Substitutions in an antibody Fv against a winged helix-turn-helix protein

The target is a winged helix-turn-helix domain-containing protein from Holdemanella: MLKENIVDDSYLQFQDILLNKKEETLSCKNIKYQLSKYECSILSLLIRSELNTVPIWLVIEKVWQNMVDVDVKTVSLYISYVNRKLKALDSKAYIKFDEENIELCVNI

The starting Fv, numbered sequentially along its heavy (H:) and light (L:) chains, is: VH: EVQLVQSGAELKKPGESLKISCKASGYRFTHYWIVWVRQMPGEGLEWMGSINPRDSDTRYSLSFEGRVTFSVDKSTTTAYLQWSSLKVSDSAIYYCARDTSTDDYSSFSQPWGQGTLVTVSS VL: DIVMTQSPSSLSASVGDRVTITCRASQSSIIKVNWYQQKPGKAPKVLIYANRLRRSGIPSRFSGSGSGSHFTLTISSLQPEDFATYYCQEFYYSPPPTFGQGTKVEIK

In silico complex, binder last:
């Protein structure tokens, strides 16, 4: 196990954004915003997922550990929070919400 | 809007081949598995199998393996269900549906196509 | 494979009745269940997914609950348009995602 070659896995990158999971910050173009715990978890899950797409039931399970009072509206609300921060960063990235999945996408 | 539109009803004789289609629109075809479901007259839903349009990875129910073939055409966003030799017992309604499965996770099937009635009689 | 057994296989009820349909898995495990409604001559549609999440546009009289090997769909006040056959479907295990045999709900 080689220490110098192990990349710090607290950072995740997608297009023009960088997520720091340890500090719970989202940055783009040298601008940085603080994320809530849930916002950070949502982005982390999306960046790591194949095709950057995650079913909503899985978001509830991984981010909220399937708390009984968390539903699709809760997810929708937090997606809107993340999207406002992405827009404020002037990022090309955005999260598309449909009633089945969330997807991290790029505006071109 | 997300839609699956299936080809029309078929009247066939035993031993004939058949290929029915399921045209997808309104979403990224390669992001979601396509599921095929049989419903025999007066009976419940049977999962026949699934195909991943991205790489054509195909999963068949044991009851249908070797009896049918699934395929996709990415350029027309269409999935196909095919028999080489129909039997009278293949008379049923066949549905396609979109599944939100990833490699590690399944979900629910929505939307469904309207169904294709296949009647096989002498 | 997990076998999903629904009960009852059919029932007759009046408008306004509370209807409960159960689905039992052959193994007690961490599975999730979807509930579909199918009206005569129509394709199935999902009502409830991942045990308890209601799809958008589905009336609040439909609810799902359960875990382990026992799952229920409840219609709190049966309406005339609820005449249909209802299917549970397990998921979480890799294919096949097995359907229950169905429960036909008839209006008296």
């Amino acid at each position: 196990m080689l220490k110098e070659n192990i990349v710090d896995d607290s950072y995740l990158q997608f297009q023009d954004i960088l997520l720091n999971k340890k500090e719970e910050t989202l940055s783009c173009k040298n601008i940085k915003y603080q994320l809530s715990k849930y916002e950070c978890s949502i982005l982390s899950l999306l960046i790591r997922s194949e095709l950057n797409t995650v079913p909503i039931w899985l978001v509830i399970e991984k981010v909220w550990q399937n708390m009984v009072d968390v539903d699709v509206k809760t997810v929708s609300l937090y997606i809107s929070y993340v999207n406002r921060k992405l827009k404020a960063l002037d990022s090309k990235a955005y999260i598309k919400f449909d009633e089945e999945n969330i997807e991290l996408c790029v505006n071109i | 809007e997300v839609q699956l539109v299936q080809s029309g009803a078929e009247l066939k004789k035993p031993g004939e081949s058949l290929k029915i289609s399921c045209k997808a629109s309104g979403y990224r075809f390669t992001h979601y598995w396509i599921v095929w479901v049989r419903q025999m007259p007066g009976e419940g839903l049977e999962w026949m199998g699934s195909i991943n349009p991205r790489d054509s990875d195909t999963r068949y129910s044991l009851s249908f393996e070797g009896r049918v073939t699934f395929s996709v055409d990415k350029s027309t966003t269409t999935a196909y269900l095919q028999w080489s030799s129909l039997k009278v017992s293949d008379s049923a309604i066949y549905y396609c549906a979109r599944d939100t499965s990833t490699d590690d996770y399944s979900s629910f099937s929505q939307p469904w196509g309207q169904g294709t009635l296949v009647t096989v009689s002498s | 494979d997990i076998v999903m057994t629904q009960s009852p296989s059919s029932l007759s009820a009046s408008v306004g009745d509370r209807v409960t349909i159960t689905c039992r898995a052959s193994q007690s495990s961490i599975i999730k269940v979807n509930w579909y409604q199918q009206k005569p001559g129509k394709a199935p549609k999902v009502l409830i997914y991942a045990n308890r999440l209601r799809r958008s546009g589905i009336p609040s009289r439909f609810s799902g609950s359960g875990s382990g090997s026992h799952f229920t769909l409840t219609i709190s006040s049966l309406q005339p348009e609820d005449f249909a056959t209802y299917y549970c479907q397990e998921f979480y295990y890799s294919p096949p995602p097995t359907f229950g045999q169905g429960t036909k709900v008839e209006i008296k």

All structures and binding effects described here are computed, and none has been measured.

Candidate 1. What does L:R55P, in CDR-L2, do to the starting design?

Prediction: A large loss, so the starting design remains the baseline, the best design so far. L:R55 forms salt bridges with target E99 and E100, and with proline there the Fv cannot be placed reliably. Proline removes the positive charge facing this acidic loop and may also distort the binder's backbone.

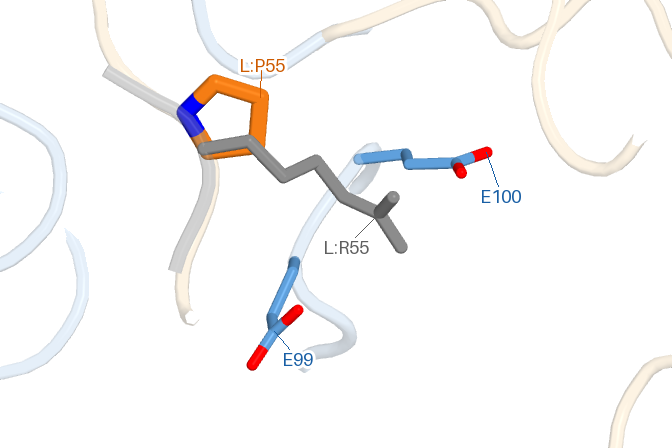
L:R55P overlaid on the earlier pose, with the old side chain gray, the new one orange and target E99 and E100 blue. Here and below, any dashes link polar atoms that lie close in one sampled model; the description keeps to bonds found in a majority of the models.

Candidate 2. How does H:H31Y/H:S107R, in CDR-H1 and CDR-H3, fare?

Prediction: The calculation strongly disfavors the pair. In the baseline, H:H31 rests against target L51 and H:S107 hydrogen-bonds to target W57. The variant has no dependable pose. Arginine may be too long for the serine's space, though this candidate does not separate the two substitutions.

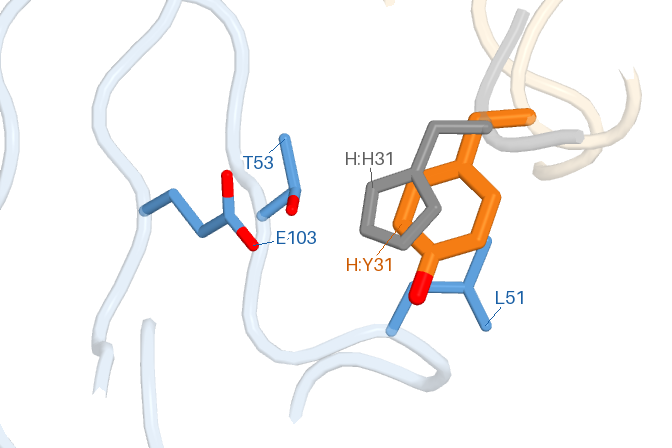
H:H31Y with target L51, T53 and E103.

Candidate 3. What follows from H:S106Y/L:Y49D?

Prediction: The predicted effect is strongly negative, and the binding geometry becomes uncertain. H:S106, in CDR-H3, makes a backbone hydrogen bond to target W57, while framework residue L:Y49 grazes target I56, W57, V72 and E99. Aspartate seems a poor match for that nonpolar and acidic surface, and the new tyrosine could crowd CDR-H3.

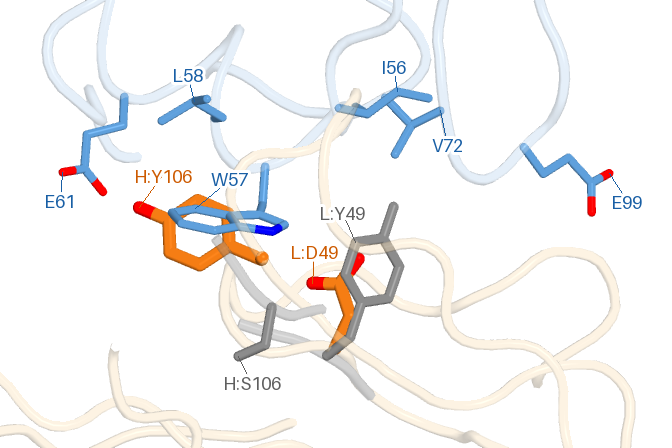
H:S106Y/L:Y49D overlaid on the earlier pose, near target I56, W57, L58 and E99.

Candidate 4. How does L:Y49I/L:R52E compare with the baseline?

Prediction: It is predicted to bind much more weakly, and no reliable complex emerges. L:R52, in CDR-L2, hydrogen-bonds to target N66 and the backbone of M67, V68 and V70, and lies against V68. A glutamate side chain cannot donate those bonds. Losing the L:Y49 ring near target W57 may contribute too.

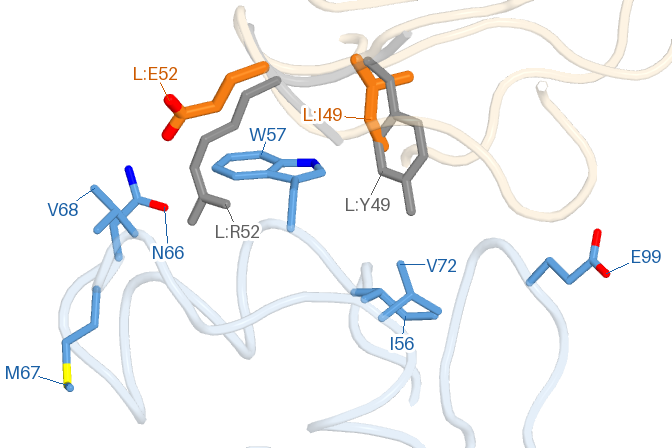
L:Y49I/L:R52E overlaid on the earlier pose, near target W57, N66, M67 and V68.

Candidate 5. What is the effect of H:R54T/H:S106D?

Prediction: The pair is predicted to be highly deleterious, with no trustworthy pose. Threonine cannot keep the salt bridge from H:R54, in CDR-H2, to target E50, and aspartate replaces a serine bonded to target W57. Both make the binder more negative, which probably suits this acidic site poorly.

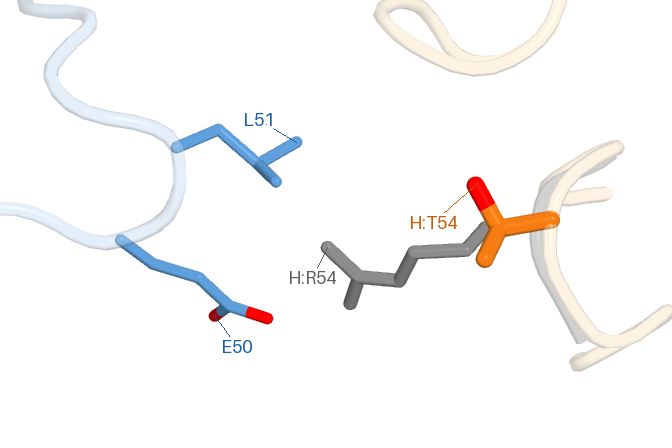
H:R54T overlaid on the earlier pose, beside target E50 and L51.

Candidate 6. What happens with H:H31Y/H:Q110R?

Prediction: A gain is predicted, and both substitutions enter the baseline. H:Y31 leans on target L51 as histidine does. In CDR-H3, H:R110 turns glutamine's glancing contact with target E100 into a salt bridge, a plausible but unisolated source of the gain. Elsewhere, L:Y92 meets target W57 and H:Y32 eases off target N101. The result also casts suspicion on H:S107R in candidate 2.

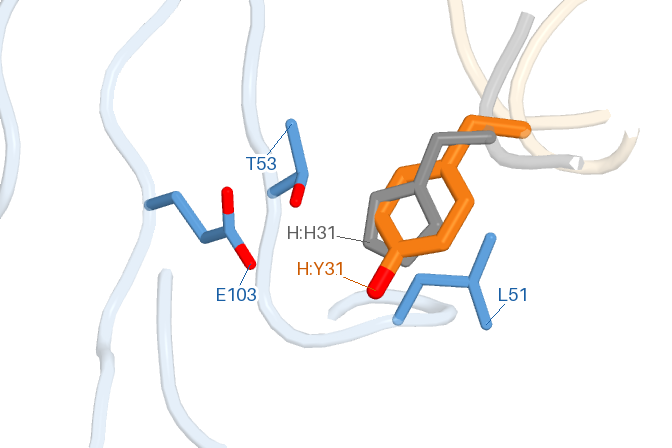
H:H31Y beside target L51, T53 and E103.

Candidate 7. What does L:R52Q do on its own?

Prediction: A large predicted loss, with the Fv's placement left unresolved. Glutamine can donate hydrogen bonds, but it is shorter than arginine and uncharged. Holding the backbone of target M67, V68 and V70 therefore appears to require arginine's reach, its charge, or both.

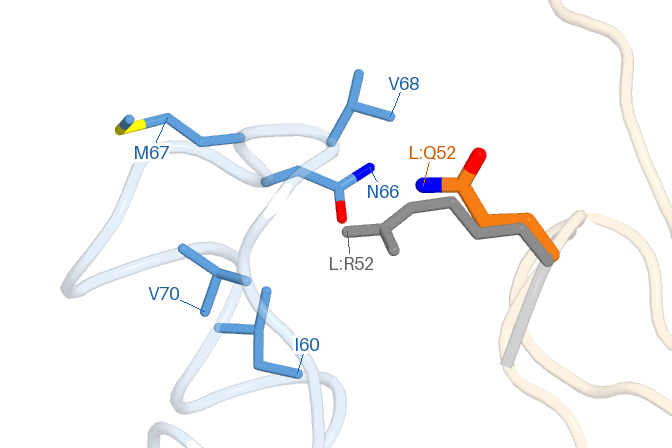
L:R52Q overlaid on the earlier pose, near target N66, M67, V68 and V70.

Candidate 8. How does the baseline respond to H:Y32F/H:T100I, in CDR-H1 and CDR-H3?

Prediction: The pair is disfavored by the calculation. H:F32 sits closer against target N101 than tyrosine does, and L:R55 gains a salt bridge to target E100. H:I100 still touches E100 but lacks the backbone hydrogen bond that H:T100 makes to N101. The added nonpolar contact may not repay that bond.

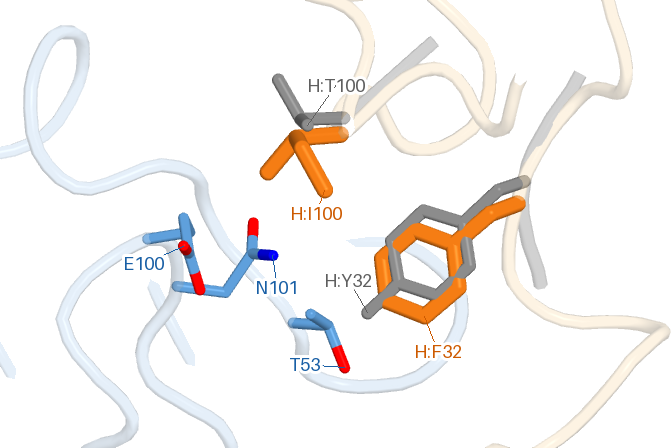
H:Y32F/H:T100I with target T53, E100 and N101.

Candidate 9. What comes of H:S101E, in CDR-H3?

Prediction: Much weaker binding is predicted, and the variant finds no convincing pose. H:S101 only brushes target P55, so there is little contact to lose. More likely, glutamate brings unwelcome bulk and negative charge to the neighborhood of target E50.

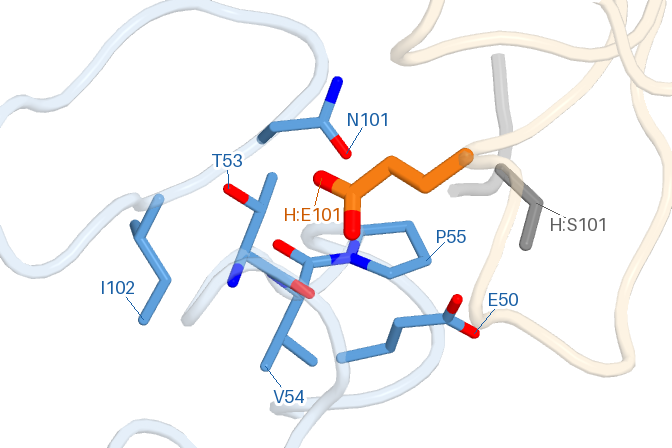
H:S101E overlaid on the earlier pose, near target E50, T53, P55 and N101.

Candidate 10. What about H:D104H, also in CDR-H3?

Prediction: It is predicted to be beneficial and is carried forward. H:D104 has no persistent target contact, and histidine just reaches target E50. The contacts do not explain the gain, since several vanish elsewhere, including the hydrogen bond from L:R52 to target N66. Removing a negative charge near an acidic surface may relieve repulsion.

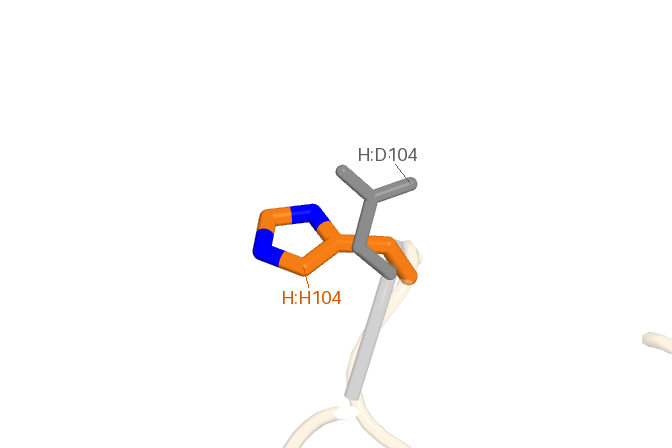
H:D104H, with no target residue near enough to draw.

Candidate 11. How does H:D103S/H:F108Y, in the same loop, fare?

Prediction: The calculation favors the pair, which joins the baseline. H:D103 presses against the like-charged target E50, whereas serine is neutral and only skims it. H:Y108 trades phenylalanine's packing on target E100 for light contact with E99 and E100, while L:R55 engages both more fully. Reduced repulsion is a reasonable explanation, but neither substitution is tested alone.

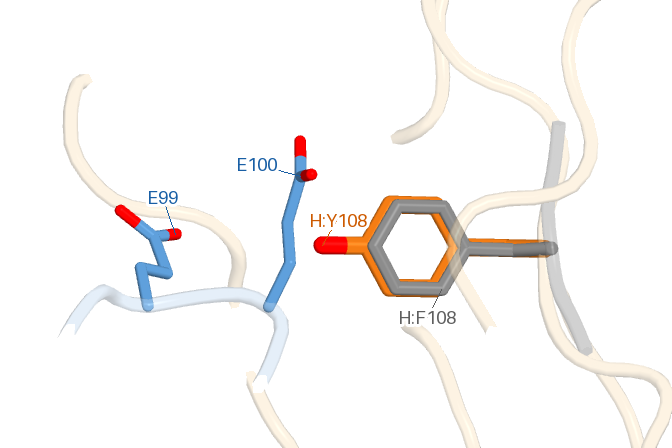
H:F108Y with target E99 and E100.

Candidate 12. What does H:R110H/L:R55D do?

Prediction: The predicted effect is negative and large. The two arginines supply salt bridges to the target loop bearing E99 and E100. Histidine scarcely reaches E100, aspartate makes no lasting contact, and neighboring L:S56 loses its backbone hydrogen bond to E99. As in candidate 1, this loop appears to want positive partners.

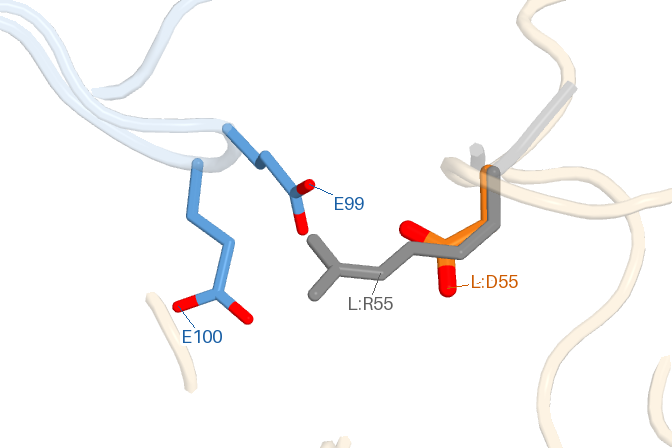
L:R55D with target E99 and E100.

Candidate 13. What is expected of L:S56N/L:F91I, in CDR-L2 and CDR-L3?

Prediction: The variant is predicted to bind more weakly. L:S56 hydrogen-bonds to target E99 through both backbone and side chain, but asparagine keeps only a faint contact. L:I91 still meets target W57, though without phenylalanine's aromatic face. Either change could be responsible, and a new hydrogen bond from H:T102 to target T53 does not compensate.

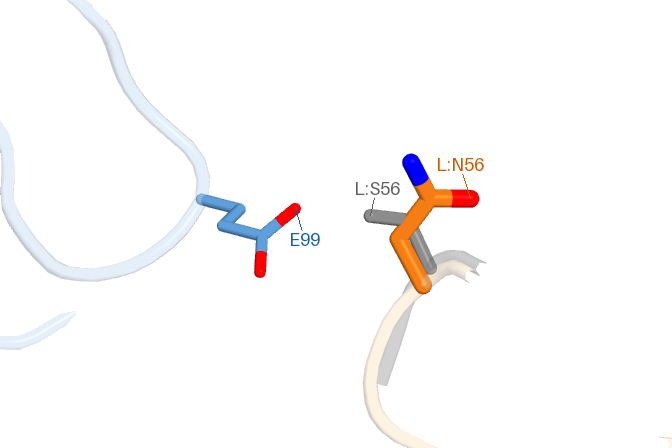
L:S56N beside target E99.

Candidate 14. How does L:R52G/L:Y92F compare?

Prediction: A predicted loss. Glycine gives up arginine's bonds to the backbone of target M67, V68 and V70. In CDR-L3, L:Y92 lies against target W57 and E61 and hydrogen-bonds to E61, while phenylalanine holds no stable contact. The hydroxyl may anchor that ring, but its share of the loss is unknown.

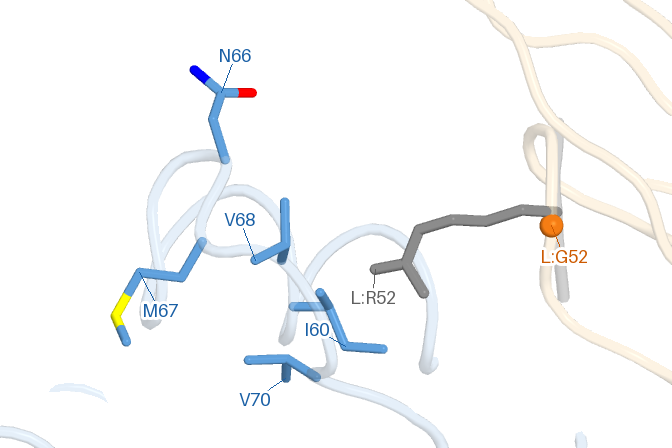
L:R52G with target N66, M67, V68 and V70.

Candidate 15. What results from H:R28L/L:S56G?

Prediction: The pair is predicted to be deleterious. In CDR-H1, leucine removes a positive charge near target K96 but also forfeits the salt bridge from H:R28 to target E103. Glycine drops the hydrogen bonds between L:S56 and target E99. Together, these polar contacts seem to outweigh any relief from repulsion.

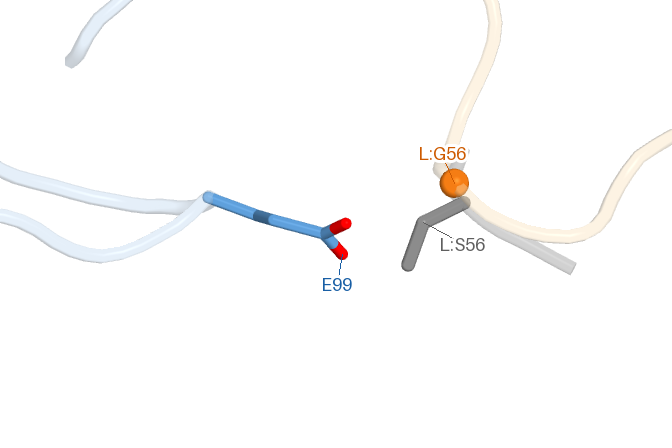
L:S56G beside target E99.

Candidate 16. What does the framework substitution L:Y49W do?

Prediction: The calculation disfavors it. L:Y49 sits against target W57, and tryptophan extends that contact to target I56. However, L:L53 loses its own contact with W57, suggesting that the larger ring gains surface at a neighbor's expense.

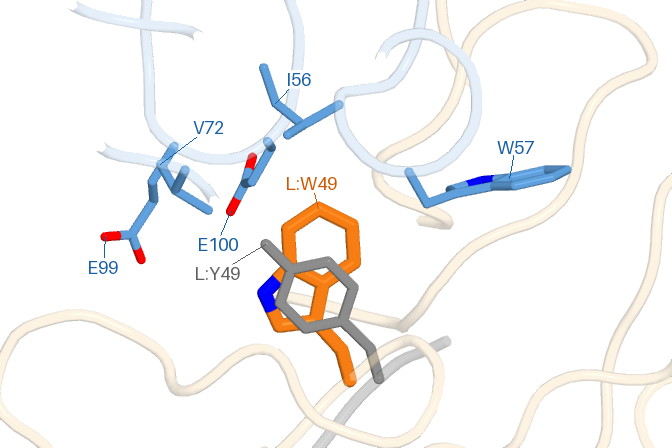
L:Y49W among target I56, W57, V72, E99 and E100.

Candidate 17. What is the effect of H:S107Y?

Prediction: The predicted effect is negative. Tyrosine exchanges serine's hydrogen bond to target W57 for packing on P55 and W57 and bonds to the backbone of I56 and E100. Although further hydrogen bonds form elsewhere, H:R54, H:Y105 and L:L53 lose their packing against target L51, L58 and D71, respectively. A bulky residue here may unsettle the wider fit.

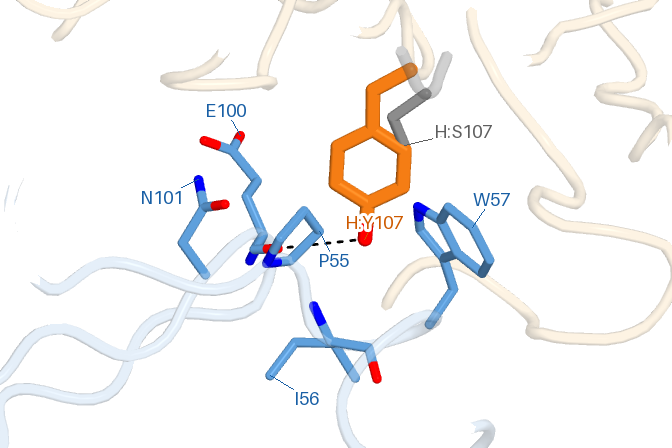
H:S107Y among target P55, I56, W57, E100 and N101.

Candidate 18. How does H:S107I/L:R55Y fare?

Prediction: It is predicted to bind far more weakly. Isoleucine touches target W57 without serine's hydrogen bond. L:Y55 contacts and hydrogen-bonds to target E100 but cannot form arginine's salt bridges to E99 and E100. Hydrogen bonds from the L:S56 backbone contact with E99 and from L:Y92 to target E61 also disappear. Earlier single substitutions at both edited positions are disfavored, so both may contribute.

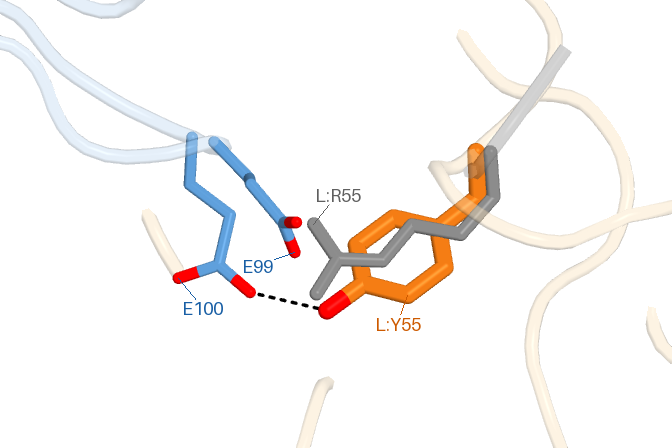
L:R55Y with target E99 and E100.

The best design overall is candidate 11, which carries H:H31Y/H:D103S/H:D104H/H:F108Y/H:Q110R. Its interface is modelled with confidence, and it is predicted to bind much more tightly than the starting Fv.

Its sequence is: VH: EVQLVQSGAELKKPGESLKISCKASGYRFTYYWIVWVRQMPGEGLEWMGSINPRDSDTRYSLSFEGRVTFSVDKSTTTAYLQWSSLKVSDSAIYYCARDTSTSHYSSYSRPWGQGTLVTVSS VL: DIVMTQSPSSLSASVGDRVTITCRASQSSIIKVNWYQQKPGKAPKVLIYANRLRRSGIPSRFSGSGSGSHFTLTISSLQPEDFATYYCQEFYYSPPPTFGQGTKVEIK

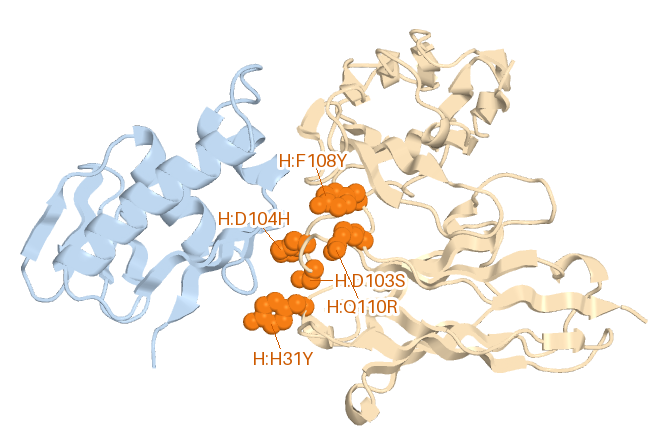
The final complex, with the target pale blue, the binder pale orange and side chains that differ from the start as orange spheres.

Against this target, the predictions favor positive side chains facing the glutamates. L:R55, H:R98 and H:R110 pair with the target loop containing E99 and E100, while H:R54, L:K32 and H:R28 meet target E50, E61 and E103, respectively. Arginine is also preferred at L:52, where it holds the target backbone around V68. Small hydroxyl-bearing residues appear to suit the close polar contacts: L:S56 at target E99, H:T100 at N101 and H:S107 at W57.

Target W57 is the nonpolar center of the modelled site, surrounded by H:Y105, L:Y49, L:A50, L:L53, L:F91 and L:Y92. The predictions favor keeping this largely aromatic cradle at its present size and replacing the aspartates at H:103 and H:104. They argue against introducing acidic residues, removing the CDR-L2 arginines, or enlarging H:S107 or L:Y49, even when a larger side chain makes new contacts of its own.